Substitutions in a minibinder against a putative mycobacterial pterin-4-alpha-carbinolamine dehydratase

Target sequence: MTVSTPEQHEQRASHDASEGKHNVCQGRLAALADAAVSEKLGALPGWQLLDMRLSRAFQCTNFDQSIDFMNRVASIANDINHHPDIAVLDKRSVRVTAWTRKLGYLTDIDFDLAASVEAMYATEFADRPAR

Starting binder, 85 residues: MSEKEEFKRILRKIFALGERLKEKEGGKPNSPLRRAAIDLVAYIYLQAPAKGKDLKEFVKEVLEKAKKDEKYRKVAEEGLKIVNQ

Structure prediction before any mutation:
Amino acid sequence: MTVSTPEQHEQRASHDASEGKHNVCQGRLAALADAAVSEKLGALPGWQLLDMRLSRAFQCTNFDQSIDFMNRVASIANDINHHPDIAVLDKRSVRVTAWTRKLGYLTDIDFDLAASVEAMYATEFADRPAR
Amino acid sequence: MSEKEEFKRILRKIFALGERLKEKEGGKPNSPLRRAAIDLVAYIYLQAPAKGKDLKEFVKEVLEKAKKDEKYRKVAEEGLKIVNQ
């Protein structure tokens, strides 16, 4: 019988509890449950869930500003050590798409990246004069 | 300067603070201080009340609380100097 019974696993649970607590505190790399994704997504207006990936398009004033924005996203990604897909589309639209490839799902790190990009855009790019 | 513009100016300065602290530690990637600054700015921006509260005071409240956490203490202390200018 290949199945380890819950009772045997329970008697080793002191390692699991400590290990689980340690992983949550350190990694932030646990796949998020659907309810948690929905809650976090609700806090990020303008972001959407596309094919299990966290995505938003950002409007820039011209092509040079799109490239500048893309470089700023790259700087944040390097410091978080978590790298999204970044695409300049139609000259002035920059789409940022984040997910945790190792898990195939979203983690807290994806939302940390999205929040940081949102704040950077809002403080450095969104106030460009509109004609 | 409007309250909203002042709020964004403060956040830009805290972002820049994180960059300066990273450089003081050797400029290595994955700087804990730069990440702490990024985290605090993102939190402040997203949690800022829409109305009914002074945005500058909200920033101060978050930074005062953040001083109590070793991870954020350095950024929070320096950030409060920025806010209190």
């Amino acid at each position: 019988m290949t199945v380890s019974t819950p009772e045997q696993h329970e008697q080793r649970a002191s390692h699991d509890a400590s290990e689980g607590k340690h992983n949550v505190c350190q990694g932030r790399l646990a796949a998020l449950a659907d309810a948690a994704v929905s809650e976090k997504l609700g806090a990020l207006p303008g972001w959407q869930l596309l094919d299990m990936r966290l995505s938003r398009a950002f409007q820039c004033t011209n092509f040079d500003q799109s490239i500048d924005f893309m470089n700023r996203v790259a700087s944040i990604a390097n410091d978080i050590n978590h790298h999204p897909d970044i695409a300049v589309l139609d000259k002035r639209s920059v789409r940022v798409t984040a997910w945790t490839r190792k898990l195939g799902y979203l983690t807290d790190i994806d939302f940390d990246l999205a929040a940081s990009v949102e704040a950077m855009y809002a403080t450095e790019f969104a106030d460009r004069p509109a004609r | 300067m409007s309250e909203k513009e002042e709020f964004k100016r403060i956040l830009r300065k805290i972002f820049a603070l994180g960059e300066r602290l990273k450089e003081k530690e050797g400029g290595k990637p994955n700087s804990p201080l730069r990440r702490a600054a990024i985290d605090l700015v993102a939190y402040i921006y997203l949690q800022a009340p829409a109305k009914g509260k002074d945005l500058k005071e909200f920033v101060k409240e978050v930074l005062e609380k953040a001083k109590k956490d070793e991870k954020y203490r350095k950024v929070a202390e320096e950030g409060l100097k920025i806010v209190n200018q």

The site on the dehydratase is mostly helical, combining nonpolar residues such as I76, A115, A119 and M120 with charged ones such as R72, D79 and E124. The binder meets it with helices 1 and 2 and the loop between them. All structures and outcomes here are computed rather than measured.

Residues below belong to the binder unless labelled as the target's. Each mutant is made from, and compared with, the parent sequence, meaning the best design so far.

1. Problem: Is R35K+Y45R predicted to be a weaker or stronger partner for the target? Solution: Weaker, it appears. In the parent's helix 2, R35 rests against target D79, and Y45 covers target E118, A119 and A122. The mutant cannot be placed reliably. Losing the aromatic ring may matter, but the two substitutions cannot be separated.

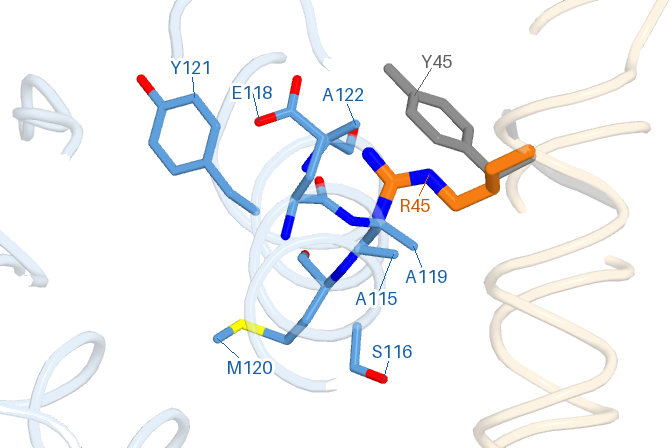
Y45R overlaid on the parent's pose near target E118, A119 and A122, with the old side chain gray, the new one orange and target residues blue. Throughout, dashed lines are the polar contacts of just the one model drawn; the discussion ignores those that don't recur across predictions.

2. Problem: Should F15R be considered a predicted downgrade from the parent sequence? Solution: Yes, a downgrade. F15, in helix 1, lies against target A119 and M120. The mutant's placement is uncertain, plausibly because a charged side chain suits this nonpolar patch poorly.

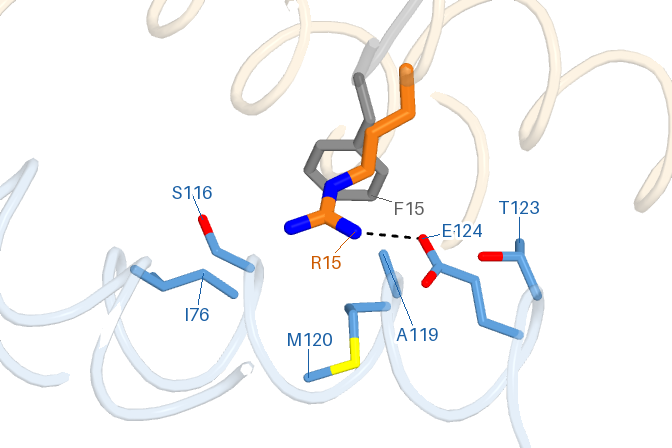
F15R with target A119 and M120.

3. Problem: How is N30Y+A42W expected to fare against the target? Solution: It fares worse. Loop residue N30 touches target N81, and A42 in helix 2 meets target A115. No dependable arrangement emerges for the mutant. Either larger side chain could crowd the interface.

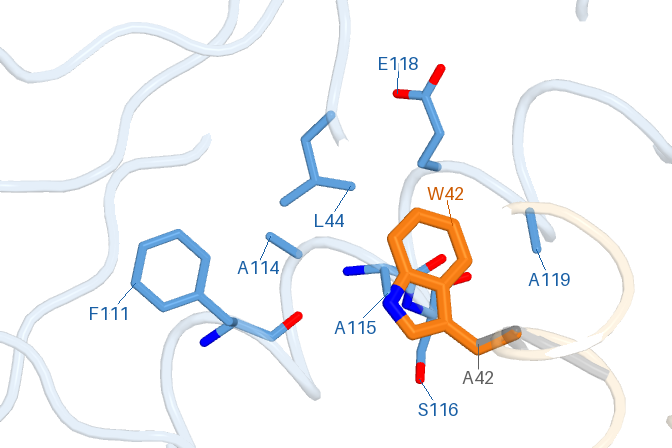
A42W overlaid on the parent's pose near target L44 and A115.

4. Problem: Is E19F+K22G predicted to improve on the parent sequence? Solution: No, a step backward. In helix 1, E19 forms a salt bridge with target R72, and K22 with target D79. Neither replacement carries a charge, which may explain the result, although the mutant's own contacts are unresolved.

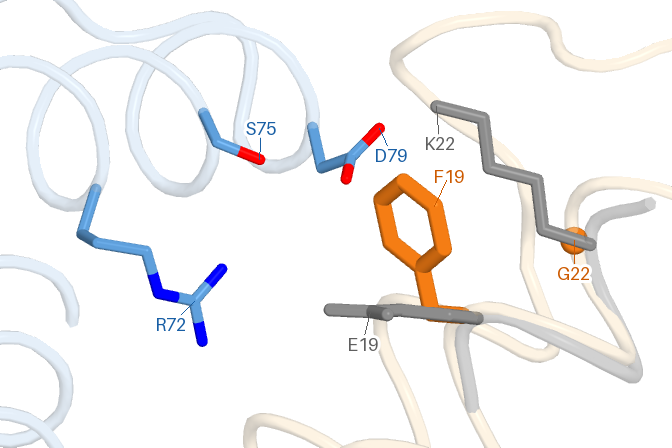
E19F+K22G overlaid on the parent's pose near target R72, S75 and D79.

5. Problem: Does I38L show enhanced predicted affinity? Solution: Yes, enhanced. I38, in helix 2, only grazes target D79, I80 and S116, whereas leucine settles against target I76. Branching farther from the backbone may fit this spot better. The binder shifts: the N30 and S31 backbones gain hydrogen bonds to target D79, F15 trades target A119 for I76, and K8 leaves target A122. I38L is carried forward.

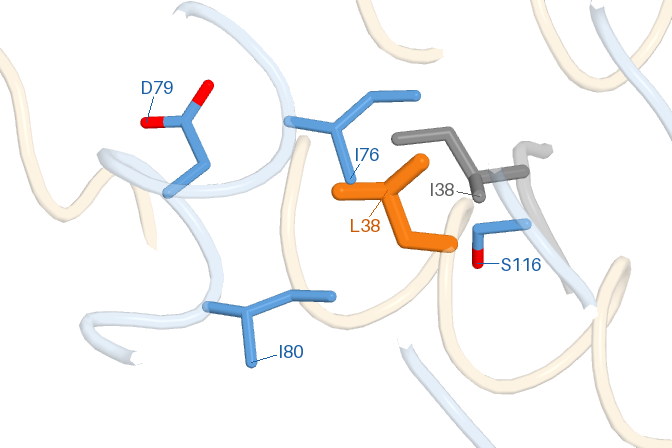
I38L with target I76, D79, I80 and S116.

6. Problem: Is P49Q+V62A modelled as a weaker or stronger partner? Solution: Stronger, it appears. Positions 49 (helix 2) and 62 (helix 3) have no consistent target contact before or after. As the binder shifts, F15 returns from target I76 to A119, while target D79 loses its close fit with K22 and its hydrogen bond with N30. These changes do not explain the gain. Both substitutions join the parent sequence.

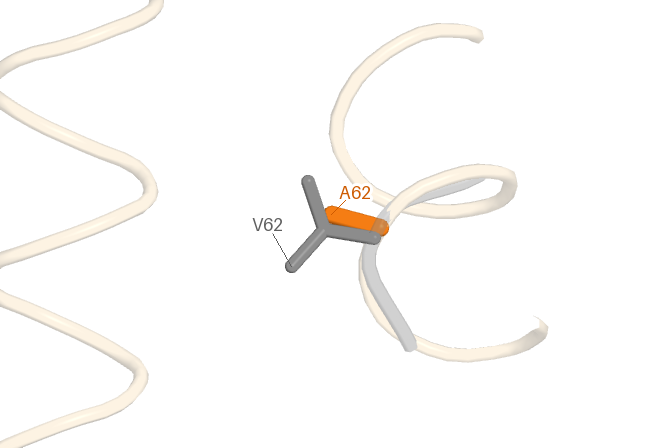
V62A, with the old binder overlaid on the new pose and no target residue nearby.

7. Problem: Should K24E count as a predicted downgrade? Solution: No, essentially a lateral move. Neither side chain at this helix 1 position engages the target consistently, which may be why charge reversal is tolerated despite a shift in pose. The parent keeps K24.

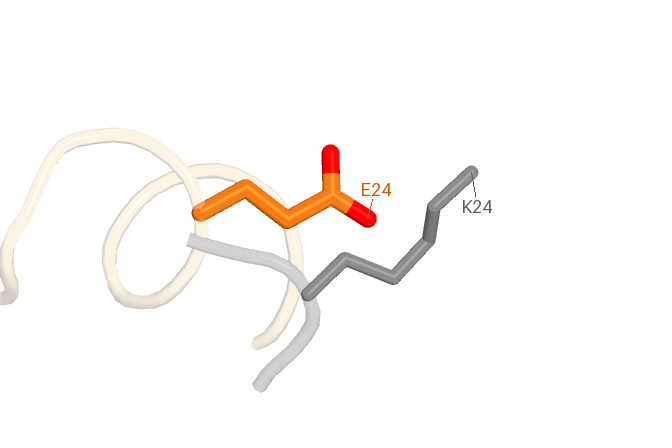
K24E, with no target residue close enough to draw.

8. Problem: How does Y72T fare in the predictions? Solution: About equally. Position 72, in helix 4, makes no lasting target contact with either side chain. Elsewhere, F15 swaps target A119 for I76, and K22 closes against target D79. The parent keeps Y72.

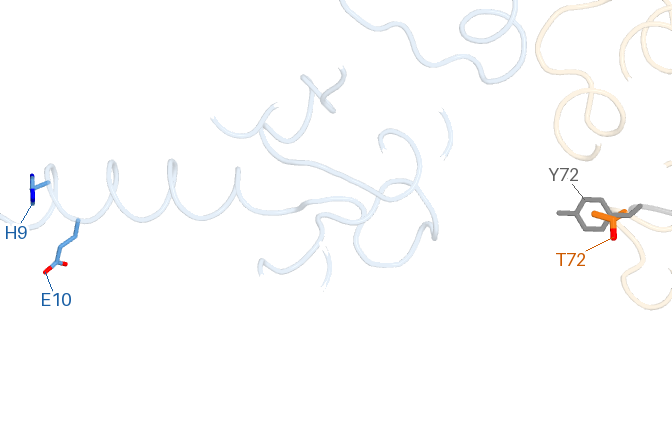
Y72T with target H9 and E10.

9. Problem: Is L38N+K71H predicted to be an improvement? Solution: No, a large step backward. The binder shifts, and position 38 exchanges nonpolar contact with target I76 for a hydrogen bond to target D79. Position 71, in helix 4, has no regular contact either way, so L38N is the likelier cause, though it is not isolated.

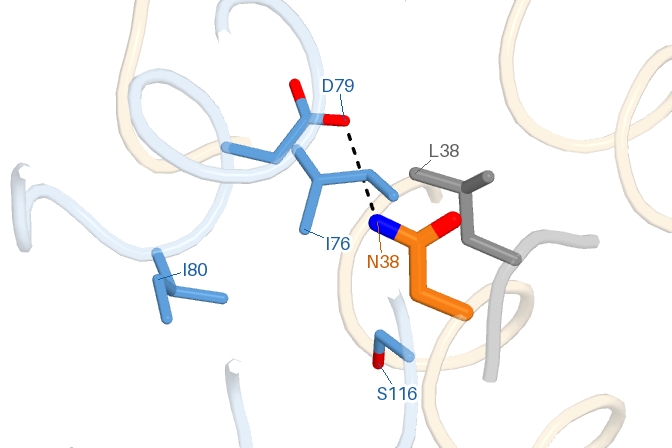
L38N with target I76 and D79.

10. Problem: Does K13E+A48I enhance computed affinity? Solution: No, it is greatly diminished. Neither position 13 (helix 1) nor 48 (helix 2) holds a target contact before or after. In the shifted pose, F15 moves from target A119 to I76, R34 hydrogen-bonds to target S75, and D39 approaches the similarly charged target D112. Repulsion may contribute, but the contacts do not clearly explain so large a loss.

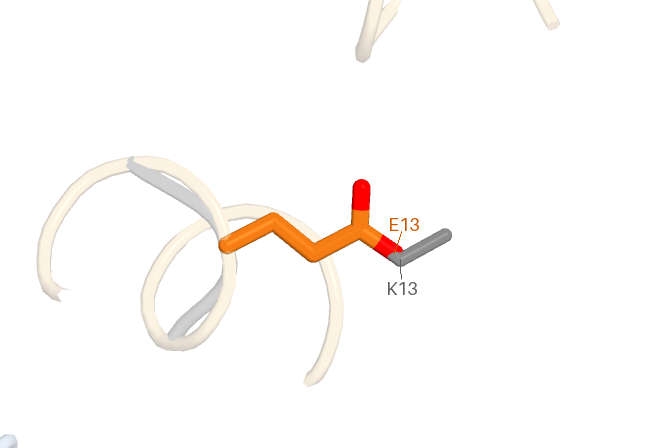
K13E, with the old binder overlaid on the new pose and no target residue nearby.

11. Problem: Is R35Y+Y72T expected to be a weaker or stronger partner? Solution: Much weaker, it appears. R35 leans on target I80 in this parent, and the mutant has no trustworthy placement. Since Y72T alone changes little, suspicion falls on R35Y. A rigid ring may fit poorly where flexible arginine lies.

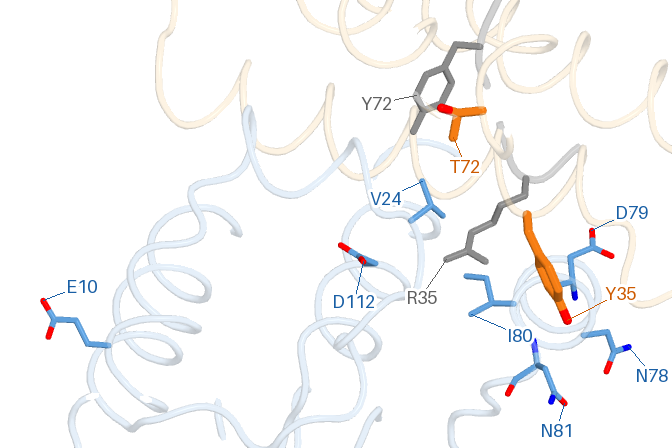
R35Y+Y72T with target E10, D79, I80 and D112.

12. Problem: Should R34Y be regarded as a predicted downgrade? Solution: Yes, a large one. R34, in helix 2, forms a salt bridge with target D79 despite lying near the positive target R72. Tyrosine still touches target D79, without charge pairing, and the binder shifts so that L38 reaches target S116. The bulky ring may be hard to accommodate.

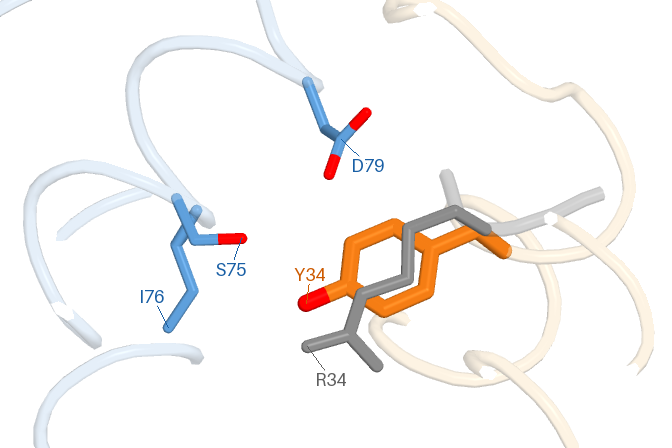
R34Y with target S75, I76 and D79.

13. Problem: How is Y45L+D69Y predicted to fare? Solution: Far worse. Y45 lies along the target helix bearing A119 and A122, while loop residue D69 has no stable target contact. The mutant cannot be positioned with confidence. Loss of the broad tyrosine face is a plausible cause, but D69Y may contribute.

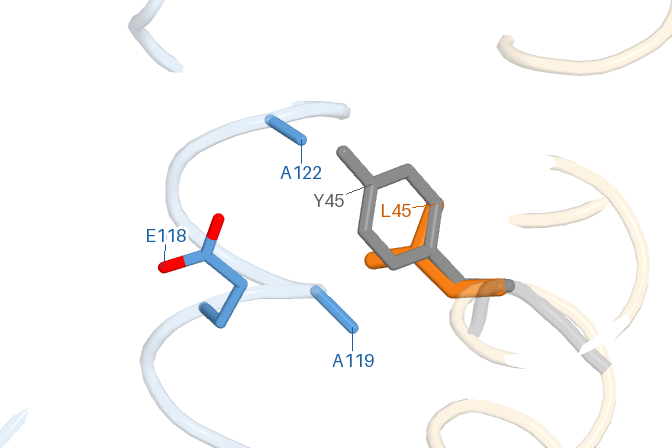
Y45L overlaid on the parent's pose near target E118, A119 and A122.

14. Problem: Is L38R predicted to improve on the parent sequence? Solution: No, a large step backward. Leucine sits against target I76, whereas arginine leaves the binder's placement in doubt. Together with the L38N mutant, this suggests that the spot disfavors polar or charged side chains.

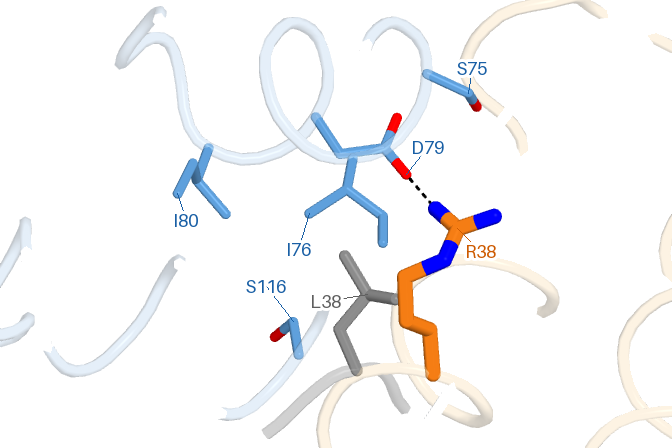
L38R with target I76, D79 and I80.

15. Problem: Does R34H show enhanced modelled affinity? Solution: No, sharply diminished. Histidine stays against target D79, with a hydrogen bond replacing the salt bridge, and the binder shifts. As with tyrosine, a ring may be the wrong shape here.

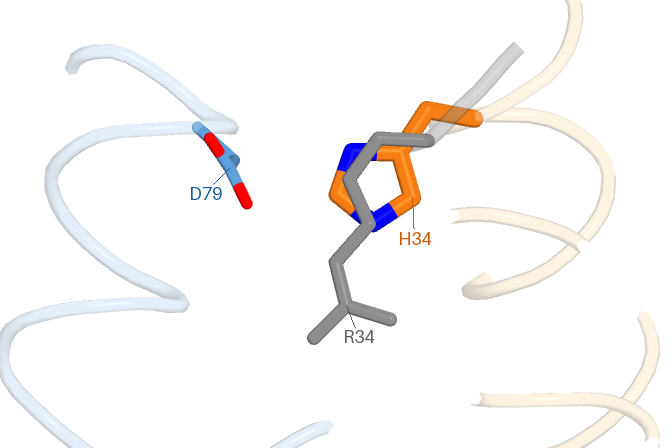
R34H with target D79.

16. Problem: Is F15L predicted to be a weaker or stronger partner? Solution: Much stronger, it appears. Leucine keeps contact with target M120 and gives up target A119. K22 closes against target D79 and the N30 backbone regains its hydrogen bond there, although E19 nears the like-charged target E124. A smaller nonpolar side chain may let the binder seat better. F15L is carried forward.

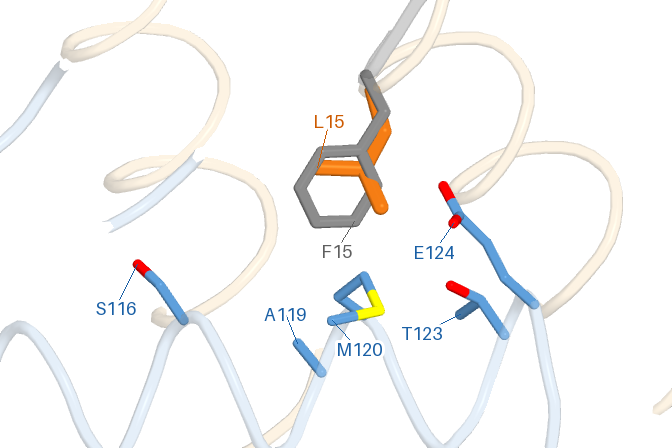
F15L with target A119 and M120.

17. Problem: Should R34A be considered a predicted downgrade? Solution: No, essentially a lateral move. Alanine still touches target D79 but loses that salt bridge and the hydrogen bonds to target S75. It also removes a positive charge near target R72. Elsewhere, E19 loses its salt bridge to target R72, while R35 gains one to target D112. Gains and losses may offset each other, so arginine seems dispensable in this parent. R34 nevertheless stays.

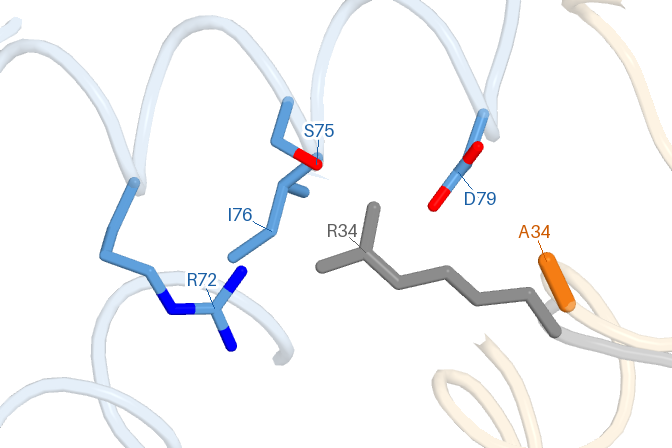
R34A with target R72, S75 and D79.

18. Problem: How is R12K+R34L expected to fare? Solution: Far worse. In helix 1, K12 keeps contact with target E124 but loses target T123, including a hydrogen bond to its backbone. L34 touches target D79 without the salt bridge or the bonds to target S75. Because R34A tolerates similar losses, R12K or leucine's extra bulk may be responsible, but neither is isolated.

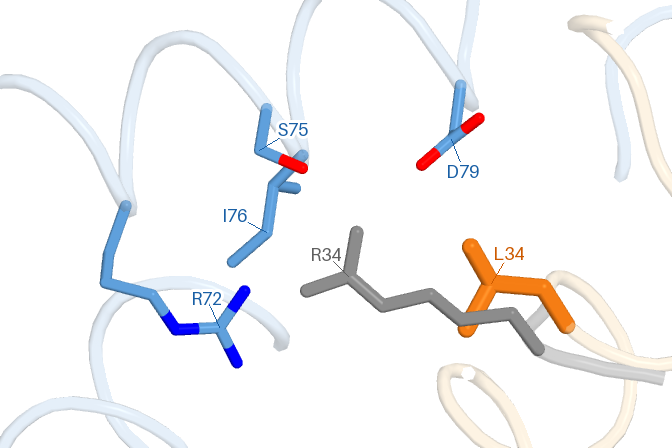
R34L with target R72, S75 and D79.

The best design overall is F15L+I38L+P49Q+V62A, predicted to be far better than the starting binder, with a confidently modelled interface.

Final sequence: MSEKEEFKRILRKILALGERLKEKEGGKPNSPLRRAALDLVAYIYLQAQAKGKDLKEFVKEALEKAKKDEKYRKVAEEGLKIVNQ

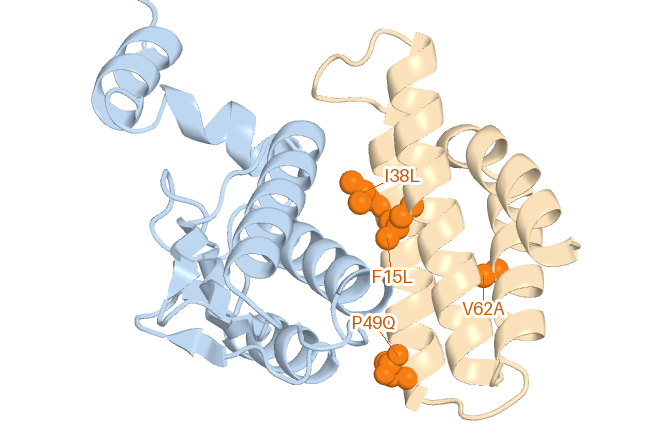
The final complex, with the target pale blue, the binder pale orange and the substituted side chains as orange spheres.

The predictions favor medium-sized nonpolar side chains at the center of the interface: L15 against target M120, and L38 against target I76 and S116. They also favor keeping small A42 beside target A115, aromatic Y45 over target A119 and A122, and flexible R35 on target I80. Around these, R12 hydrogen-bonds to target T123, while E19 and K22 pair with target R72 and D79. Apart from the two leucines, these preferences rest on paired substitutions and are less certain, as is the unexplained benefit of P49Q+V62A.

Position 34, beside target D79, accepts arginine or, with L15 present, alanine. The predictions disfavor rings at that position, arginine at 15 or 38, and probably other polar side chains at 38, even when they offer a new hydrogen bond.